Engineer: The target is coenzyme A pyrophosphatase from Hahellaceae: MTDYEKLQRYQFRSLTSNLPRAAVMMLLTEEDDPQIILTKRSEILSTHRGQVAFPGGMQDHGDATLLATALREVYEEIGLPASSIKHQARLSDVWSKHGILVTPFVGSVAPELPMRIDTFELESVFKVPLTFFLNEKPARLDNLGFGNLELKVPAWYFGRYHIWGMTAVVLMEFFHVAFEQMLGHVSGDLQVELDRLVS

The starting design is an 87-residue minibinder: MTEEDKRELRRLLRRLVEAIERNPPGDPSGYFEILHDIQELMVFVFSHGGPPEDFSKIFSEVLEDSEDFEDFLAFLRDFFDYFRRFR

Predicted starting complex, target first:
């Protein structure tokens, strides 16, 4: 079972700016083997065509909060009303180079709720078991580094779906907080010991 | 960029450098501290029209022979480019 108490106690980091704001929602199914709901963006859109992302979008004038933005966008994109979503937590803000600050929220929903997909916005909606991320080695590690600093961001293929970038960073933080796992990372002490055994 | 903005830039750079120094290479425990400090720096720079003309001087004052300014700029560009290709 996902440990929502750890997520609720987590000291997320906010980014403050006059930049435009967006919100996304990581939705987990309420079942013994939880699944994360992800979307593949429509190929029609000129920006972010075909990318895998959490449901969500830009804050608009009528949204009182970023949580309201996330809940509105979930309803618009996949047809899940706010009343069916339990808001569990918030994660740290992420910055897009397009000048947008994105606030990720975590929520839970009953399994098998019917969804209605906005096919103008989305190509598809799919679910990935949490155990996929916990048990599968990433297909790739993208290293964003400086000098000796290494910031590795994992990337996965789940069938035809490419999970990387901001979506992967949000997943990394979620698993770090909720499961005490750093996806795609092996302890330096363990790596040295493994290297010694092979040599 | 105002002098007040440059003071904030120096503060953000120092915080990032201190976070990197606290978290040696190969240790993932400081990953999100460093990542968020980079993002705060990048957001600040981007929202103020990009780096000021004297950014290399400000960088040198904060890093004190730590890393080459051009290597740091390349890192910032790589960080930007990675997230530019994403939503």
């Amino acid at each position: 079972m996902t440990d929502y108490e750890k997520l609720q106690r987590y000291q997320f980091r906010s980014l403050t700016s006059n930049l435009p704001r967006a919100a996304v929602m990581m939705l987990l199914t309420e079942e013994d083997d939880p699944q994360i709901i992800l979307t593949k963006r429509s190929e029609i859109l000129s920006t972010h065509r075909g990318q895998v992302a959490f449901p969500g979008g830009m804050q608009d004038h009528g949204d009182a909060t970023l949580l309201a933005t996330a809940l509105r966008e979930v309803y618009e994109e996949i047809g899940l009303p706010a009343s069916s979503i339990k808001h569990q937590a918030r994660l740290s803000d992420v910055w897009s180079k397009h000048g947008i600050l994105v606030t990720p929220f975590v929520g839970s929903v009953a399994p098998e709720l019917p969804m209605r997909i906005d096919t103008f916005e989305l190509e598809s909606v799919f679910k990935v078991p949490l155990t996929f991320f916990l048990n599968e080695k990433p297909a790739r590690l993208d290293n964003l580094g400086f000098g000796n600093l290494e910031l590795k961001v994992p990337a996965w293929y789940f069938g035809r779906y490419h999970i990387w970038g901001m979506t992967a960073v949000v997943l990394m933080e979620f698993f770090h907080v909720a499961f005490e796992q750093m996806l795609g990372h092996v302890s330096g002490d363990l790596q040295v010991e493994l290297d010694r055994l092979v040599s | 960029m105002t002098e007040e903005d440059k003071r904030e830039l120096r503060r953000l750079l120092r915080r990032l450098v201190e976070a990197i120094e606290r978290n040696p290479p190969g240790d993932p425990s400081g990953y999100f501290e460093i990542l968020h400090d980079i993002q705060e720096l990048m957001v600040f720079v981007f929202s103020h029209g990009g780096p000021p003309e004297d950014f290399s001087k400000i960088f040198s004052e904060v890093l004190e022979d730590s890393e080459d300014f051009e290597d740091f700029l390349a890192f910032l560009r790589d960080f930007f480019d990675y997230f530019r290709r994403f939503r």

How does it sit?

Analyst: All structures and binding effects here are computed, and none has been tested experimentally. The binder's second helix lays Tyr31 and Phe32 against target Met172 and Met182, then runs past target Leu15 and Trp95. Its fourth helix covers target Leu144 and Phe146, and its tail reaches target Lys97 and Met166. This design is our first baseline.

Engineer: Take lysine in place of both Arg15 and Arg84, and tyrosine in place of Arg87. Arg15 lies near target Arg13, Arg84 touches target Lys97, and Arg87's backbone hydrogen-bonds to target Gln51. Is this mutant a gain, a loss or neutral?

Analyst: Predicted neutral. The pose shifts, with Tyr87 meeting target Lys97 as position 84 lets go, perhaps an even trade. Lys15 still leaves a positive charge beside target Arg13.

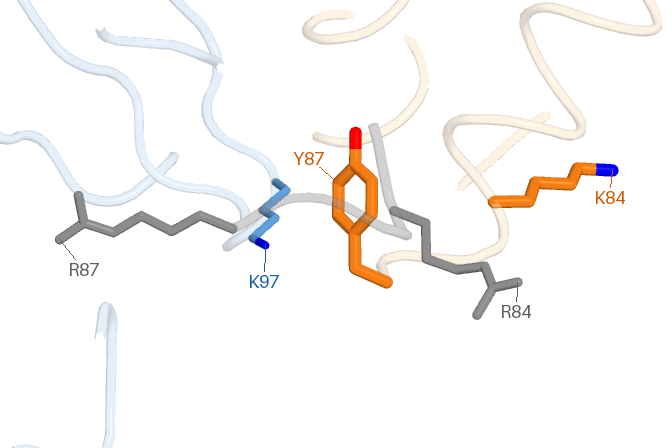
Tyrosine in place of Arg87 and lysine in place of Arg84 are shown with target Lys97, with old side chains gray, new ones orange and target residues blue. Here and below, any dashes link polar atoms that lie close in one sampled model; the text goes by what most predictions agree on, which may be fewer bonds.

Engineer: Next come tyrosine in place of Phe46, leucine in place of Tyr82 and methionine in place of Phe83. On the target, Phe46 touches Leu19 and Trp95, Tyr82 hydrogen-bonds to Asp142 and Gly165, and Phe83 meets Met166 and Val169. Any binding penalty?

Analyst: None predicted, and no bonus either. In a shifted pose, Tyr46 keeps both those partners, Leu82 only grazes target Phe146, and Met83 has no steady partner. The contacts don't explain why this costs so little.

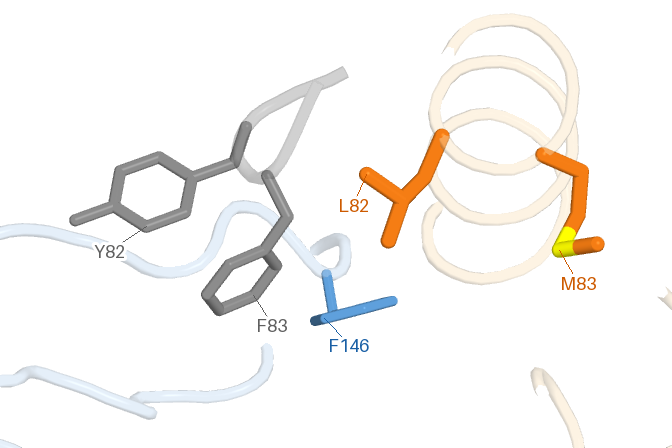
Leucine in place of Tyr82 and methionine in place of Phe83 appear with target Phe146.

Engineer: Phe80 touches target Trp95, Phe86 lies along target Trp164 through Thr167, and Arg87 bonds to target Gln51. Does binding survive glutamate in place of Phe80, glycine in place of Phe86 and proline in place of Arg87?

Analyst: Yes, intact in the model. Glu80 and Gly86 lose contact, while Pro87 meets target Lys97. The binder shifts and Gln39 bonds to target Asp93's backbone, which may compensate.

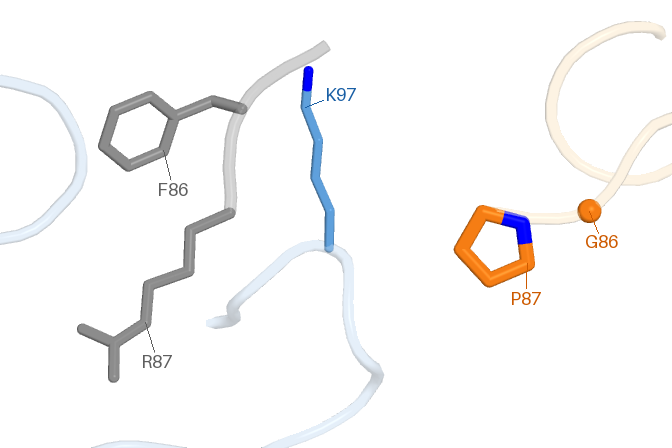
Proline in place of Arg87 and glycine in place of Phe86 appear with target Lys97.

Engineer: Glu67 has no steady partner, Phe72 touches target Phe146, and Arg87 has its backbone bond. What do tyrosine in place of Glu67, tryptophan in place of Phe72 and leucine in place of Arg87 do to binding?

Analyst: Nothing notable is predicted. Tyr67 and Trp72 reach target Val198 and Leu197 respectively, and Leu87 meets target Lys97 and Met166. The pose moves and contacts with target Leu149 are lost, possibly cancelling the additions.

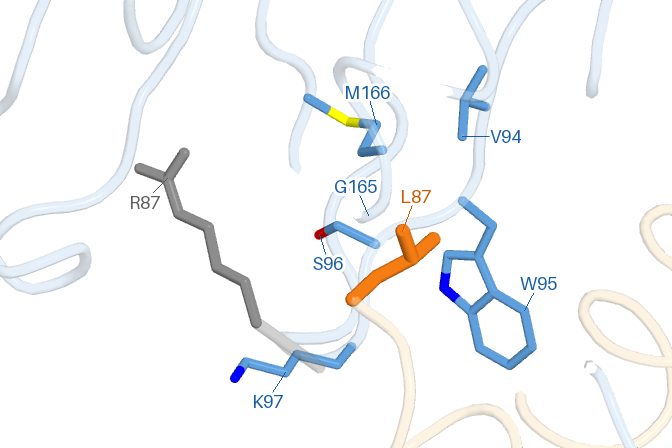
Leucine in place of Arg87 is shown with target Trp95, Lys97 and Met166.

Engineer: Consider valine in place of Ile38, arginine in place of Glu40 and tryptophan in place of Arg85. Ile38 grazes target Leu151, Glu40 forms a salt bridge with target Arg13, and Arg85 contacts target Gln51 and Trp164. Should these substitutions be avoided?

Analyst: No, they boost predicted binding, and this becomes the baseline. Trp85 keeps the backbone bond to target Gln51 and settles against target Val24, Val102 and Met166. Val38 and Arg40 make only glancing contact. A large ring filling a hydrophobic patch is the likeliest reason, though no mutant isolates it.

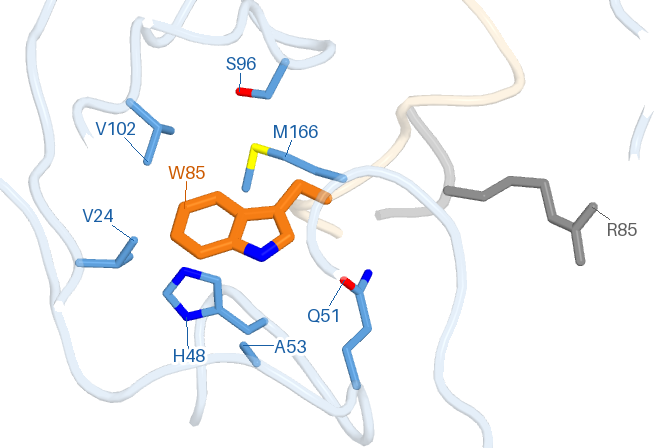
Tryptophan in place of Arg85 is shown with target Val24, Gln51, Val102 and Met166.

Engineer: Now take isoleucine in place of both Arg40, which brushes target Leu15, and Val43, which touches target Trp95. Gain, loss or neutral?

Analyst: Predicted neutral. Ile40 stays marginal, while Ile43 adds target Leu15, Leu19 and Leu101. Losses elsewhere, including Gln39's packing against target Trp95, may offset that.

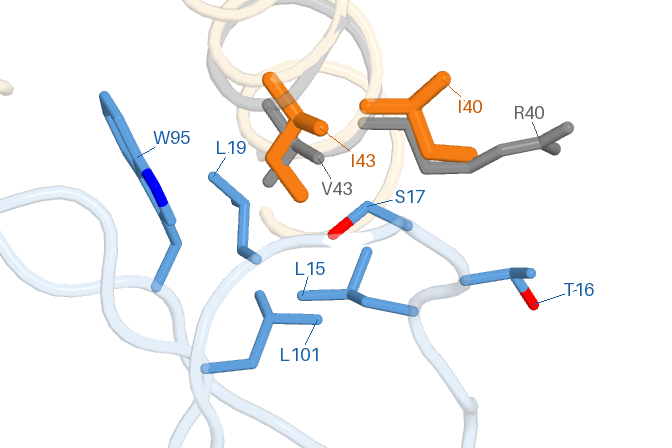
Isoleucines in place of Val43 and Arg40 appear with target Leu15, Leu19, Trp95 and Leu101.

Engineer: Phe83 now touches target Leu144, Gly165, Met166 and Val169, and bonds backbone to backbone with target Lys97. Arg87 skims target Thr47. Any penalty from leucine in place of Phe83 and lysine in place of Arg87?

Analyst: Yes, a predicted penalty. Leu83 only brushes target Trp95, and Lys87 holds nothing steadily. This baseline may depend on the ring's reach across the patch more than the starting design, which tolerates methionine.

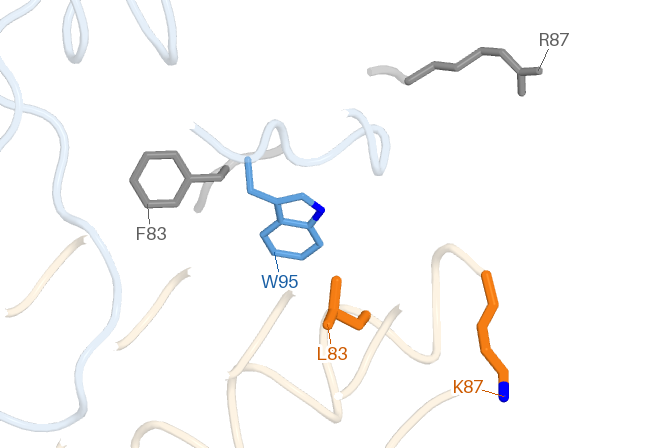
Leucine in place of Phe83 and lysine in place of Arg87 appear with target Trp95.

Engineer: Phe32 rests against target Met172, Glu173, His176 and Met182, and Phe46 against target Leu19, His98 and Gly99. Does binding survive arginine in place of Phe32 and valine in place of Phe46?

Analyst: No, predicted binding weakens sharply. The binder's placement is too uncertain to read contacts from. Removing rings from both ends of the second helix plausibly unseats it.

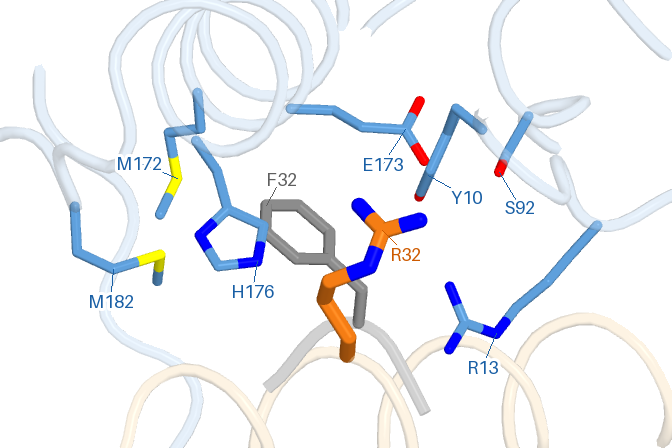
Arginine in place of Phe32 is laid onto the baseline pose, with target Met172, Glu173, His176 and Met182.

Engineer: What happens with methionine in place of Phe32, at that same patch, plus tyrosine in place of Ile20, which touches target Asn148 and Leu149?

Analyst: Modelled binding weakens greatly. The pose shifts, Tyr20 finds no stable partner, and Met32 keeps only target Glu173 and Met182. A flexible chain may substitute poorly for a flat ring, although Tyr20 could share the blame.

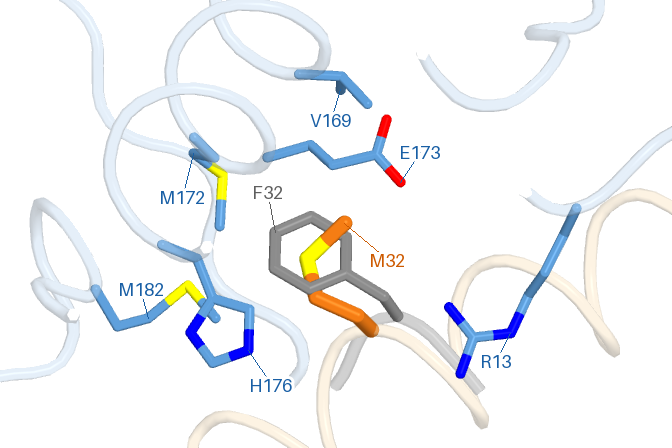
Methionine in place of Phe32 is shown with target Met172, Glu173, His176 and Met182.

Engineer: Gln39 hydrogen-bonds to target Trp95's backbone, Phe79 grazes target Trp95, Leu144 and Leu151, and Arg87 skims target Thr47. Should we avoid leucine in place of Gln39, tyrosine in place of Phe79 and lysine in place of Arg87?

Analyst: As a set, yes: predicted binding drops. Leu39 lies against target Leu15, Val94 and Trp95, but its side chain cannot hydrogen-bond, which may matter. Neither Tyr79 nor Lys87 makes lasting contact.

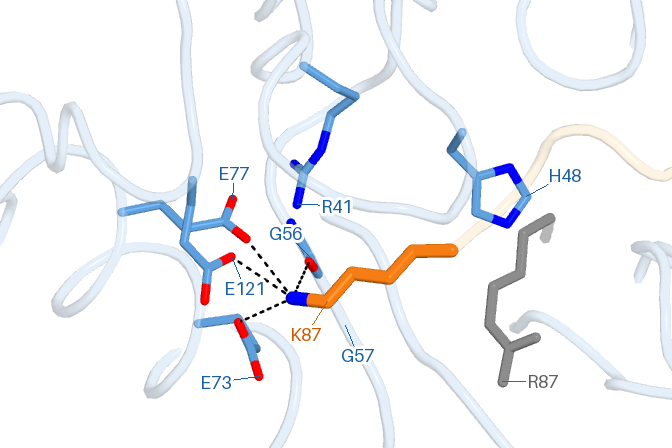
Lysine in place of Arg87 is shown with target His48, Glu73 and Glu77.

Engineer: How would you label proline in place of Ile20 with glutamate in place of Asp78? Ile20 touches target Asn148 and Leu149, and Asp78 just reaches target Leu144.

Analyst: Neutral for predicted binding. Pro20 retains only target Asn148, while the longer Glu78 rests more fully on target Leu144, perhaps balancing the loss.

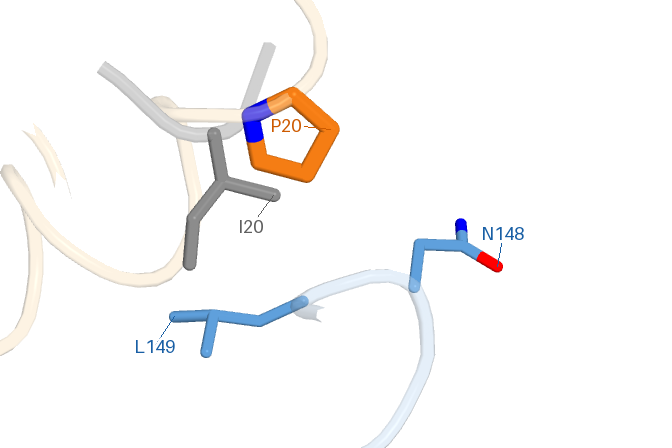
Proline in place of Ile20 appears with target Asn148 and Leu149.

Engineer: Gly26's backbone bonds to target Glu150, Val43 touches target Trp95, and Phe83 covers the patch around target Met166. Any penalty from proline in place of Gly26, alanine in place of Val43 and tyrosine in place of Phe83?

Analyst: Yes, a penalty is expected. In a shifted pose, Ala43 keeps its partner, Pro26 loses the bond, and Tyr83 merely grazes target Ser96 and Lys97. Proline lacks a backbone NH, and tyrosine's hydroxyl may suit the nonpolar patch poorly. Either could contribute.

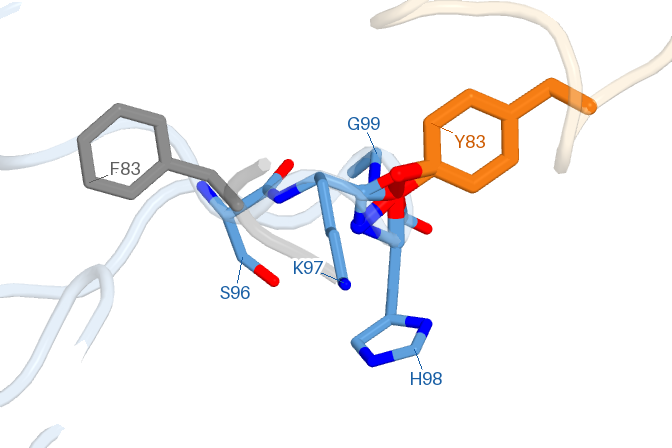
Tyrosine in place of Phe83 is shown with target Ser96, Lys97 and His98.

Engineer: Does binding survive methionine in place of Asp78, which brushes target Leu144, with lysine in place of Phe83, which covers target Met166 and Val169?

Analyst: No, it weakens in the prediction. The binder shifts, Met78 skims target Asn143 through Gly145, and Lys83 has no steady partner. Again the ring's packing is lost, and a charged chain probably cannot replace it.

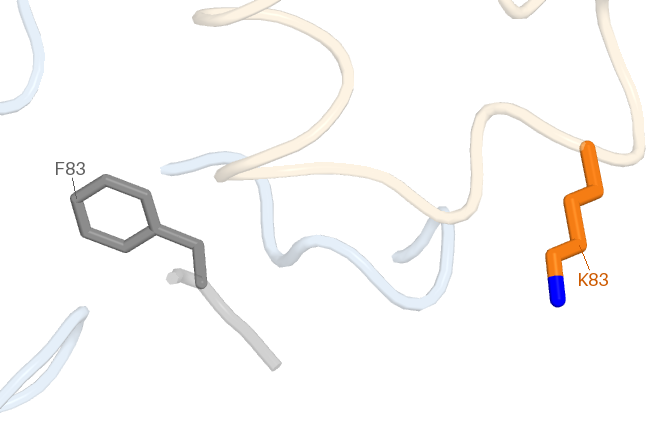
Lysine in place of Phe83 is shown with no target residue near enough to draw.

Engineer: Phe72 touches target Phe146, Phe79 grazes target Trp95, Leu144 and Leu151, and Phe86 now rests on target Ser96. What do methionine in place of Phe72, tryptophan in place of Phe79 and asparagine in place of Phe86 do?

Analyst: They weaken predicted binding. Met72 keeps its partner, Trp79 hydrogen-bonds to target Leu144's backbone, and Asn86 only skims target His98. Lost packing in the tail and elsewhere may outweigh the new bond.

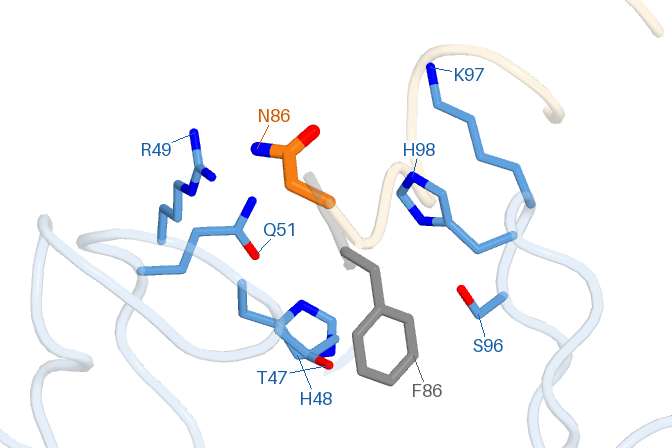
Asparagine in place of Phe86 is shown with target Ser96 and His98.

Engineer: Should we avoid glutamate in place of Phe32, aspartate in place of Glu67 and histidine in place of Arg84? Phe32 covers the patch around target Met172, Glu67 now touches target Phe146, and Arg84 lies against target Lys97.

Analyst: Yes, predicted binding drops severely. Glu32 hydrogen-bonds to target His176 but loses the other partners, Asp67 disengages, and His84 stays on target Lys97. Lost ring packing against the target's methionines is the likely cause.

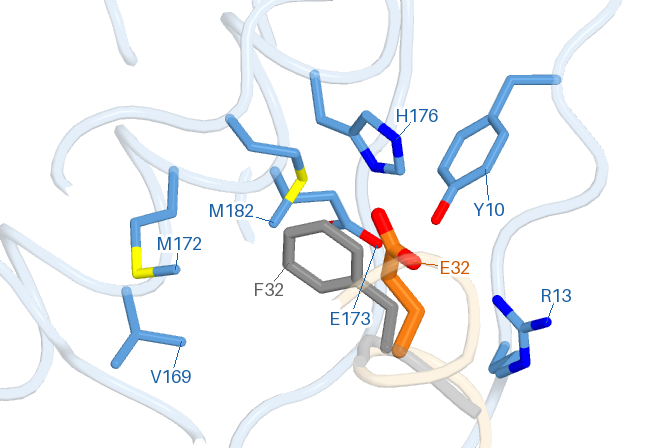
Glutamate in place of Phe32 appears with target Met172, Glu173, His176 and Met182.

Engineer: Take glutamate in place of Phe80 and aspartate in place of Arg84. Phe80 touches target Trp95 and Lys97, and Arg84 sits beside that same lysine. Gain, loss or neutral?

Analyst: A predicted gain, and this becomes the baseline. Glu80 keeps both partners, while Asp84 touches target Lys97 and hydrogen-bonds to target His48. Replacing repulsion with complementary charge around the lysine probably helps, though neither substitution is isolated.

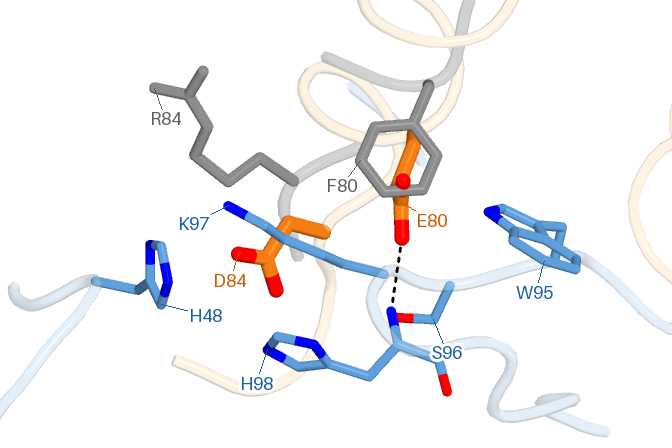
Aspartate in place of Arg84 and glutamate in place of Phe80 appear with target His48, Trp95 and Lys97.

Engineer: Asp81 forms a salt bridge with target Lys97, Tyr82 bonds to target Asp142 and Gly165, and Asp84 to target His48. Any penalty from glutamate in place of Asp81, histidine in place of Tyr82 and arginine in place of Asp84?

Analyst: Yes, a predicted penalty. Glu81 keeps the bridge, His82 loses both hydrogen bonds, and Arg84 gives up target His48. Since leucine at 82 is tolerated in the starting design, the returning positive charge beside target Lys97 seems the likelier cause.

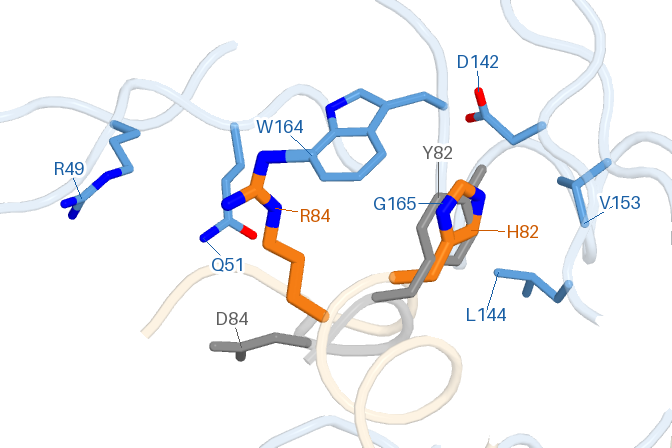
Histidine in place of Tyr82 and arginine in place of Asp84 appear with target Asp142, Leu144, Trp164 and Gly165.

Engineer: Which design comes out best?

Analyst: The predictions favor the one carrying Val38, Arg40, Glu80, Asp84 and Trp85, whose interface is confidently modelled: MTEEDKRELRRLLRRLVEAIERNPPGDPSGYFEILHDVQRLMVFVFSHGGPPEDFSKIFSEVLEDSEDFEDFLAFLRDFEDYFDWFR

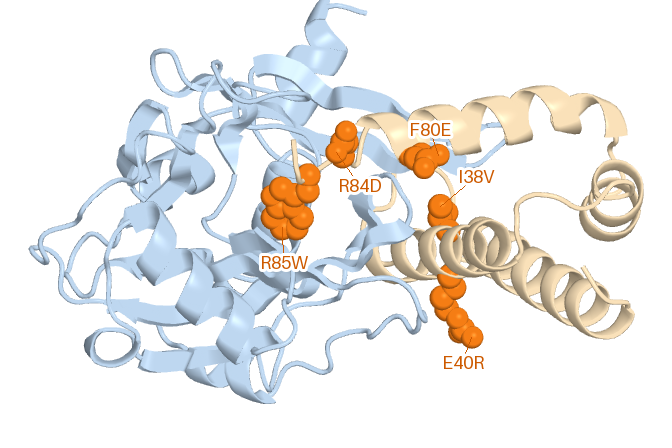
The final complex shows the target in pale blue and the binder in pale orange, with side chains that differ from the start as orange spheres.

Engineer: So what does this target want from a binder?

Analyst: The predictions favor phenylalanine at 32 against target Met172 and Met182, phenylalanine at 83 against target Met166 and Val169, and tryptophan at 85 against target Val24 and Val102. They also favor a hydrogen-bonding glutamine at 39 and acidic side chains at 80, 81 and 84 around target Lys97. Tyr31 and Tyr82 make broad contacts, though neither is shown to be essential.

Above all, avoid replacing Phe32, since every mutant lacking it suffers a large predicted loss. Also avoid replacing Phe83 once Trp85 is present, or restoring positive charge at 84. Because the substitutions come in groups, each preference remains an inference.